Researcher: The target is a Sel1 repeat family protein from Moraxella, possibly a single domain: MKKPIALFLIATLFGLVGCGDDKKSEEMEFREAEKLLFVDNNCTKAIPAIEKMAHQNKNSGLTLQGLMYERGLCQEIDIEKAIQSYEKATNDNYAPAMNALAGLYLSQNYKNLSGDYAVDKAIELLKKSIDKNQNSHAMLLMGKIYYDDTYQHKDIEKAKFWLNKAHENGDSNAKVLLDRISS

The starting design is a 63-residue minibinder: MPRERIRSVLSQTFSDDLVEEVLDSGDEELLKRLVDFVLIDDPDLADEEDMDEAVEELVEEQQ

A model of the two together, with the target as the first chain:
């Protein structure tokens, strides 16, 4: 008769596998956390769900944690903690976090904290995000950097280039800004 | 095309799955709240009054 320890470990592993694919379970976990945070406004459940994901270094959870600190969702605004959370996910080349951190560097809250926007840091993150998967949201943000004098990088031809590229890659928001350049 | 205009704004911040779910929800107050959440951080992305009208139009079409 085989040793009980080996049988016990096998049964434990089958129980874990029987919970479904880890990638699919992780997507469902993120989706639930996102809904708790934004749809249900349920901080009592949202905080532990997101903190669990972030503690496990899940990039989607780190991104939600960063957003909680950046926007003051269920937490007081803490731009430094938001950056720390986003940076962990950007180190893993997670495009949503790279876009979010770039957006933070272009935000009024960051300017209030540090005295100025971090435009060059945002451009670097956005270029990495575009290189990762040609994502149109990062192209939109590039266009916004060059769109007007807000970031002291105004360049209408560069703005048109990136906004057209974002539009061609499925970002309908780019059309709004392109139309404003024409007016 | 109120659905596409709202999707465009919400997709700045929210996952595709959440965006499609709320677009199908028929929940005018939820849609306006999420649009406002995006526009607070990016007020030049869309006009708030135009988006309120788009949300109202979308919800009415679904009734």

How does it sit?

Modeller: Every structure and outcome here is computed, not measured. Binder Phe14, Leu30, Leu34 and Phe37 gather around target Phe38 and Val39. The binder's first helix meets target Asn173, its second runs past target Arg31, Glu34 and Lys35, and its acidic stretch faces target Arg71, Lys144 and Arg180. This design is the initial template, the running best on which each mutant is built.

Researcher: Take Val9Ile + Phe37Ala + Asp47Asn. Binder Phe37 rests against target Phe38, Arg71 and Leu73, while Val9 grazes target Asn173 and Asp47 target Arg180. Does this reduce affinity?

Modeller: Yes, predicted affinity falls sharply. Ile9 leans on target Asn173, but Asn47 has no lasting contact and Ala37 only brushes target Arg71. Losing the ring probably leaves a hydrophobic gap.

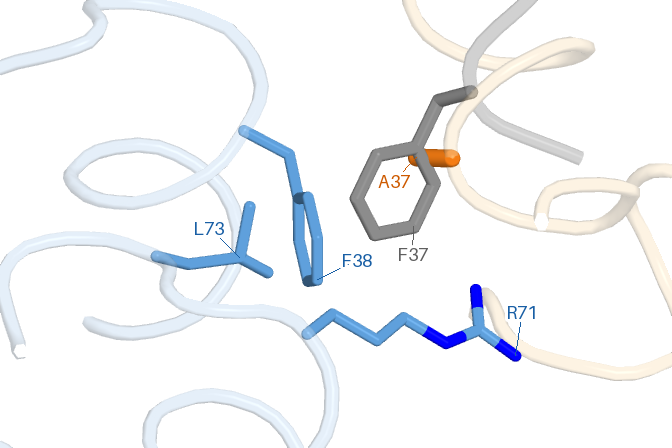
Phe37Ala near target Phe38, Arg71 and Leu73, with the old side chain gray, the new one orange and target residues blue. Here and below, any dashes link polar atoms that lie close in one sampled model; the description keeps to bonds found in a majority of the models.

Researcher: In the binder's third helix, Leu30 touches target Val39, and Arg33 hydrogen-bonds to target Asn41 and the backbone of Phe38 and Val39. Does Leu30Phe + Arg33Glu make a better binder?

Modeller: No, a much worse one is predicted, with no reliable placement. Glutamate cannot donate arginine's hydrogen bonds, and phenylalanine may crowd the patch.

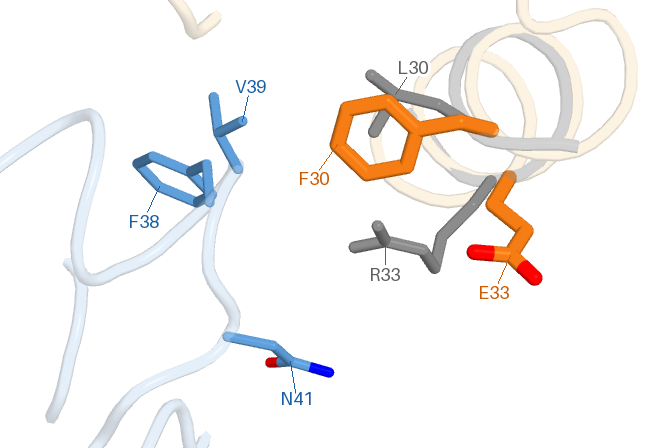
Leu30Phe + Arg33Glu near target Phe38, Val39 and Asn41.

Researcher: Is Phe14Leu + Leu30Ala a gain-of-affinity pair? The original residues cover target Phe38 and Val39, respectively.

Modeller: No, computed affinity drops steeply. Leu14 still reaches target Phe38, but Ala30 loses contact. Smaller side chains probably bury less of this greasy surface.

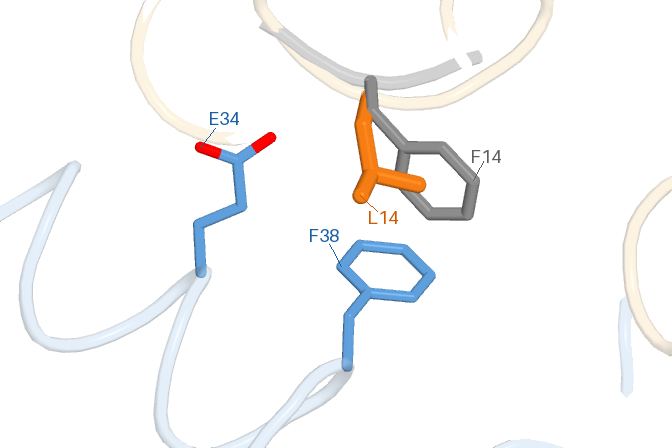
Phe14Leu near target Glu34 and Phe38.

Researcher: Binder Asp17 forms a salt bridge with target Arg31, Leu18 lies against target Glu34, and Phe37 against target Phe38. Would Asp17Glu + Leu18His + Phe37Leu leave binding unaffected?

Modeller: No, predicted binding drops greatly, and the pose is uncertain. A polar residue at 18 or the missing ring at 37 could be responsible.

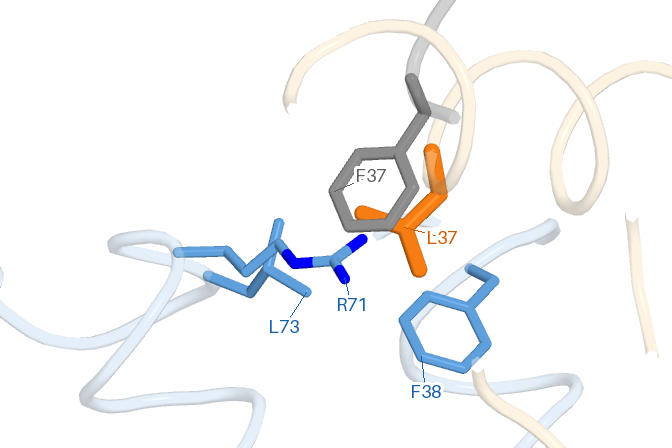
Phe37Leu near target Phe38, Arg71 and Leu73.

Researcher: In the binder's first helix, Ser8 touches target Ser172 and hydrogen-bonds to Asn173, while Thr13 has no regular partner. Does Ser8Tyr + Thr13Ile reduce affinity?

Modeller: Yes, heavily, in the prediction. The binder shifts, Ile13 skims target Arg71, and Tyr8 meets target Asn173 without hydrogen bonding. The rigid ring may fit poorly.

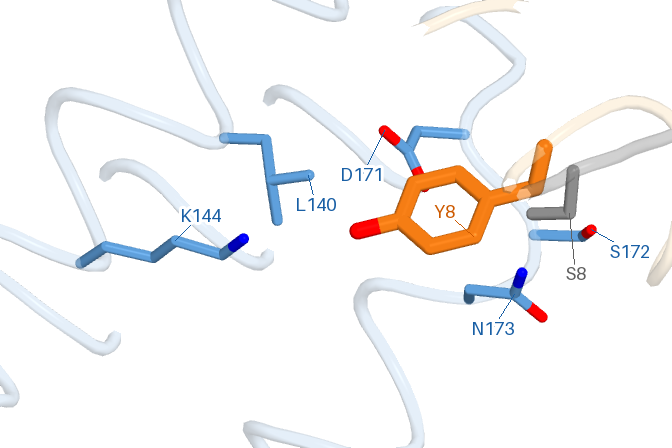
Ser8Tyr near target Ser172 and Asn173.

Researcher: Does Ser15Ile + Asp17Tyr make a better binder? Ser15, in a binder loop, touches target Phe30 and hydrogen-bonds to Glu34; Asp17 pairs with target Arg31.

Modeller: No, it is modelled as far worse, without a dependable pose. Removing both hydroxyl and charge plausibly leaves those polar partners unsatisfied.

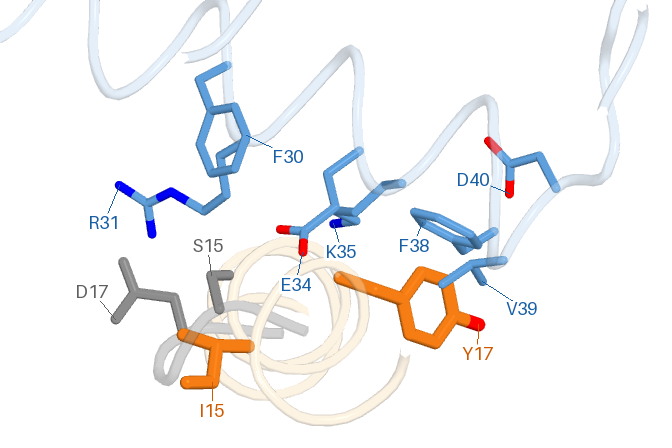
Ser15Ile + Asp17Tyr overlaid on the template's pose, near target Phe30, Arg31 and Glu34.

Researcher: Is Ser15Ile + Leu18Lys + Val38Gln a gain in affinity? Binder Ser15 and Leu18 both meet target Glu34; binder Val38 makes no lasting contact.

Modeller: No, expected affinity is much lower, and the placement is unclear. Lysine might pair with target Glu34, but it also brings positive charge near target Lys35.

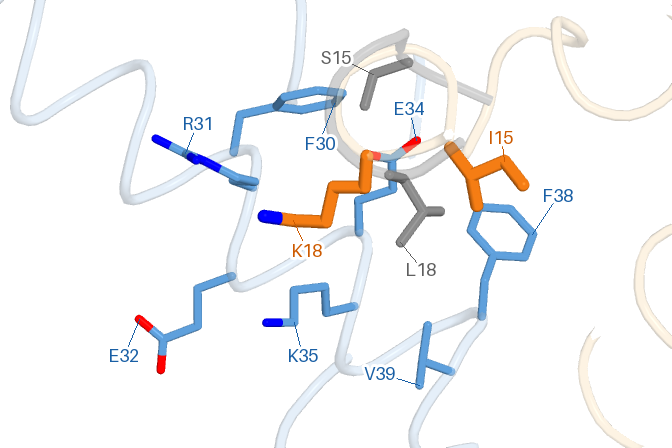
Ser15Ile + Leu18Lys overlaid on the template's pose, near target Glu34 and Lys35.

Researcher: Would Ser8Arg + Asp44Glu leave binding unaffected? Ser8 bonds to target Asn173. Binder loop residue Asp44 sits near the like-charged target Asp148, its backbone bonded to target Arg180.

Modeller: No, predicted binding rises, and this becomes the template. Arg8 still hydrogen-bonds to target Asn173 and also reaches Val176. Glu44 gains a salt bridge with target Lys144 and contact with Leu177. Extra reach probably helps, though the credit cannot be divided.

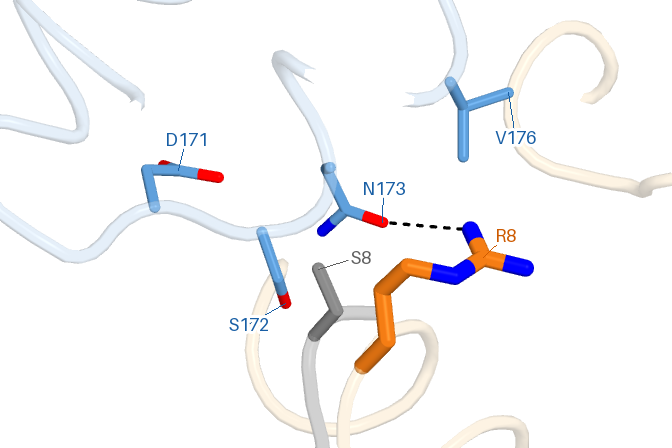
Ser8Arg near target Ser172, Asn173 and Val176.

Researcher: Binder Arg33 bonds to the target's backbone, Phe37 lies against target Phe38, Arg71 and Leu73, and Ala46's backbone bonds to target Arg180. Does Arg33Gln + Phe37His + Ala46Val reduce affinity?

Modeller: Yes, the predicted loss is large. His37 retains target Phe38 and Leu73, but Gln33 and Val46 lose their hydrogen bonds. The binder shifts, which may explain why Arg8 leaves target Asn173.

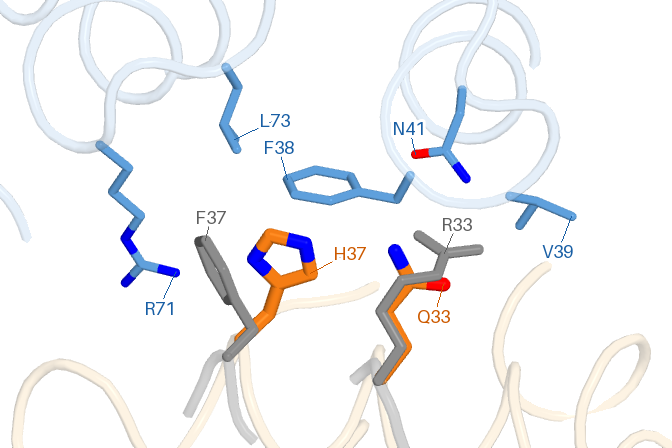
Arg33Gln + Phe37His near target Phe38, Val39, Arg71 and Leu73.

Researcher: Does Leu18Tyr + Leu30Val make a better binder? Both leucines now touch target Val39, and Leu18 also meets target Glu34.

Modeller: No, a far worse one by prediction, with no settled pose. Tyrosine may be too bulky, or valine too short.

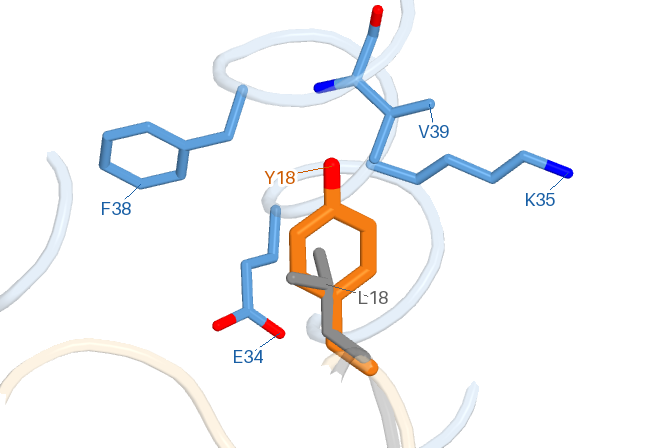
Leu18Tyr overlaid on the template's pose, near target Glu34 and Val39.

Researcher: Is Asp17Arg + Leu18Tyr + Glu44Gln a gain in affinity? The acids pair with target Arg31 and Lys144, and Leu18 adjoins target Val39.

Modeller: No, modelled affinity plunges and the position is unreliable. Neither salt bridge can persist, and Arg17 could repel target Arg31.

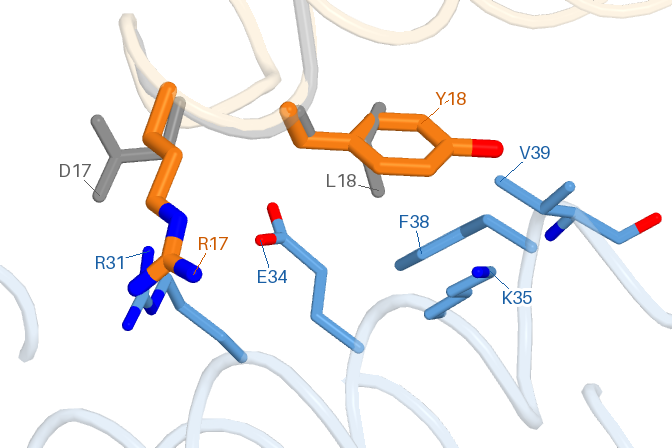
Asp17Arg + Leu18Tyr overlaid on the template's pose, near target Arg31 and Val39.

Researcher: Would Leu18Tyr + Asp41Asn leave binding unaffected? Leu18 touches target Glu34 and Val39; binder Asp41 pairs with target Arg71.

Modeller: No, predicted binding falls severely, without a trustworthy pose. Asparagine gives up the charge, but the recurring tyrosine is also suspect.

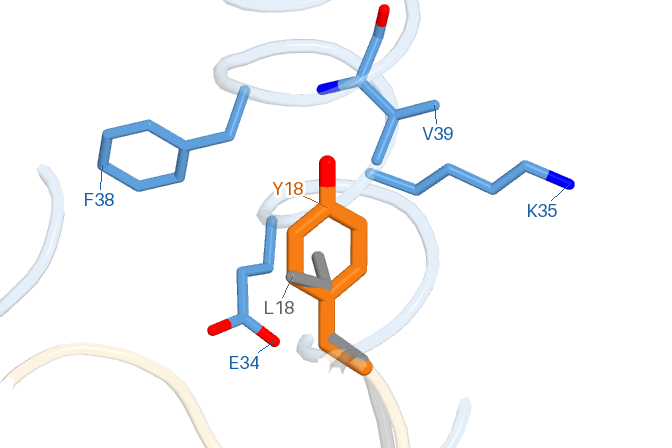
Leu18Tyr overlaid on the template's pose, near target Lys35 and Val39.

Researcher: Does Ser15Val + Leu18Tyr reduce affinity? Both original residues contact target Glu34, the serine through hydrogen bonds.

Modeller: Yes, a steep decline is expected, with the placement again unresolved. Valine lacks the hydroxyl, which may compound any crowding from tyrosine.

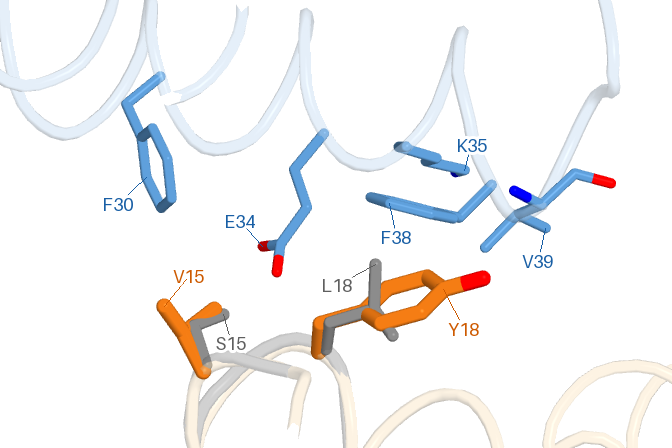
Ser15Val + Leu18Tyr overlaid on the template's pose, near target Glu34 and Val39.

Researcher: Binder Asp41 and Asp42 form salt bridges with target Arg71 and Lys144, respectively. Does Asp41Arg + Asp42Glu make a better binder?

Modeller: Yes, according to the prediction, so it is the new template. Glu42 keeps its bridge. Arg41 pairs with target Glu70 and hydrogen-bonds to the backbone of target Gly103, which apparently outweighs repulsion from target Arg71.

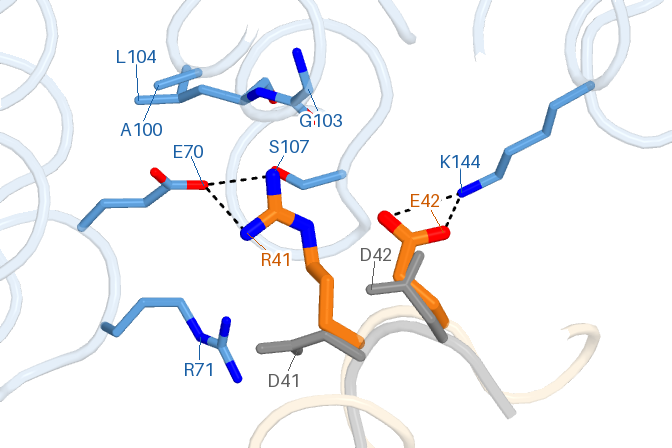
Asp41Arg + Asp42Glu near target Glu70, Arg71, Gly103 and Lys144.

Researcher: Is Leu18Phe + Leu34Gln + Leu45Glu a gain in affinity? These leucines touch target Val39, Phe38 and Asn173, respectively.

Modeller: No, computed affinity is far lower, with no convincing pose. Polar replacements probably weaken hydrophobic contacts, and another ring at 18 may crowd them.

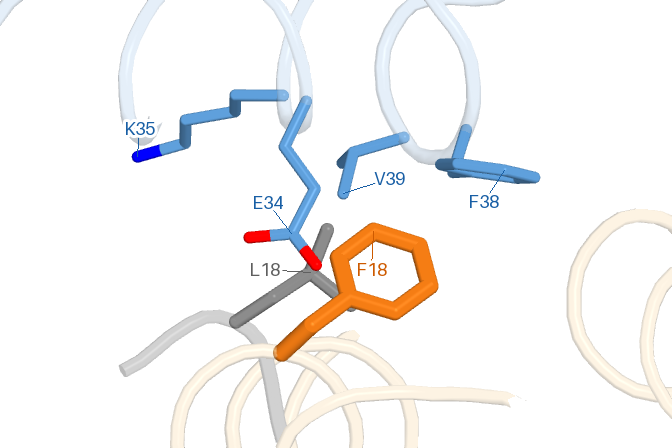
Leu18Phe overlaid on the template's pose, near target Glu34, Phe38 and Val39.

Researcher: Binder Gln12 now only grazes target His137, Leu140, Leu141 and Asn173. Asp17 pairs with target Arg31, and Ile40 has no regular partner. Would Gln12Ala + Asp17Pro + Ile40Glu leave binding unaffected?

Modeller: No, predicted binding rises, making this the template. Glu40 gains a salt bridge with target Arg71, Pro17 rests on target Arg31, and Ala12 makes only light contact. The bridges from binder positions 17 and 42 disappear, so contacts alone explain little. Proline may steady the start of the second helix.

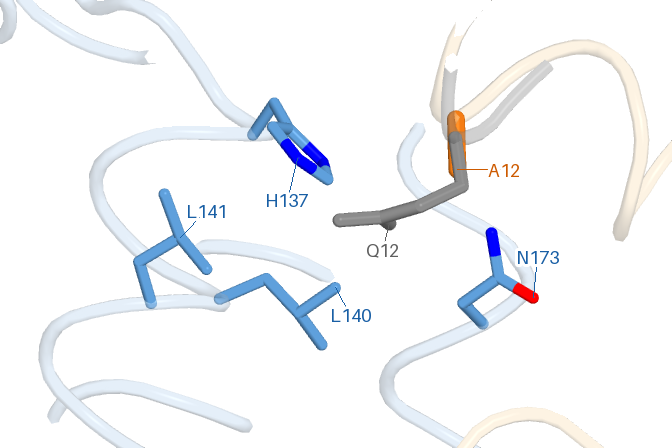
Gln12Ala near target His137, Leu140, Leu141 and Asn173.

Researcher: Does Arg8Leu + Glu42Tyr reduce affinity? Arg8 contacts target Ser172, Asn173 and Val176, while Glu42 skims the area around target Leu141.

Modeller: Yes, predicted affinity falls, so the template stays. Tyr42 settles against target Leu141, but Leu8 loses target Val176 and the side-chain hydrogen bond to Asn173, probably the greater cost.

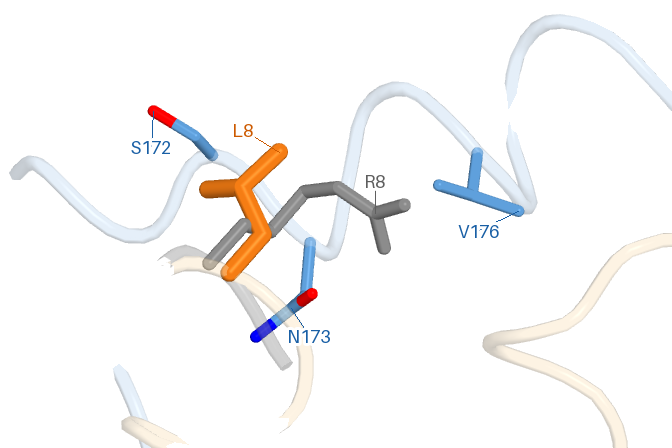
Arg8Leu near target Ser172, Asn173 and Val176.

Researcher: Which design is best overall?

Modeller: The one carrying Ser8Arg + Gln12Ala + Asp17Pro + Ile40Glu + Asp41Arg + Asp42Glu + Asp44Glu. It is predicted to bind far better than the start, with a confidently modelled interface: MPRERIRRVLSATFSDPLVEEVLDSGDEELLKRLVDFVLEREPELADEEDMDEAVEELVEEQQ

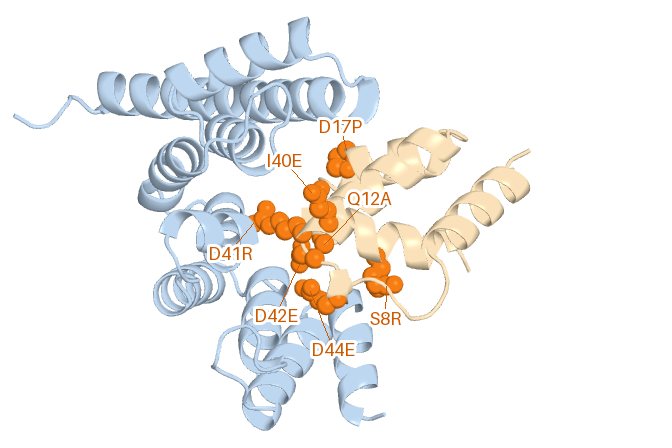
The final complex, target pale blue and binder pale orange, with side chains that differ from the start as orange spheres.

Researcher: What does this target want from a binder?

Modeller: The predictions favor keeping binder Phe14, Leu18, Leu30, Leu34 and Phe37 as a hydrophobic cluster around target Phe38 and Val39, flanked by hydrogen bonds from binder Ser15 and Arg33. Further out, they favor long charged side chains: Arg8 at target Asn173, Glu40 at target Arg71, Arg41 at target Glu70, and Glu44 at target Lys144. Substitutions always came in groups, so individual roles are inferred. On that evidence, avoid shrinking the cluster or making it polar, placing rings or charge at binder position 18, and removing side-chain hydrogen bonds at binder positions 8, 15 and 33.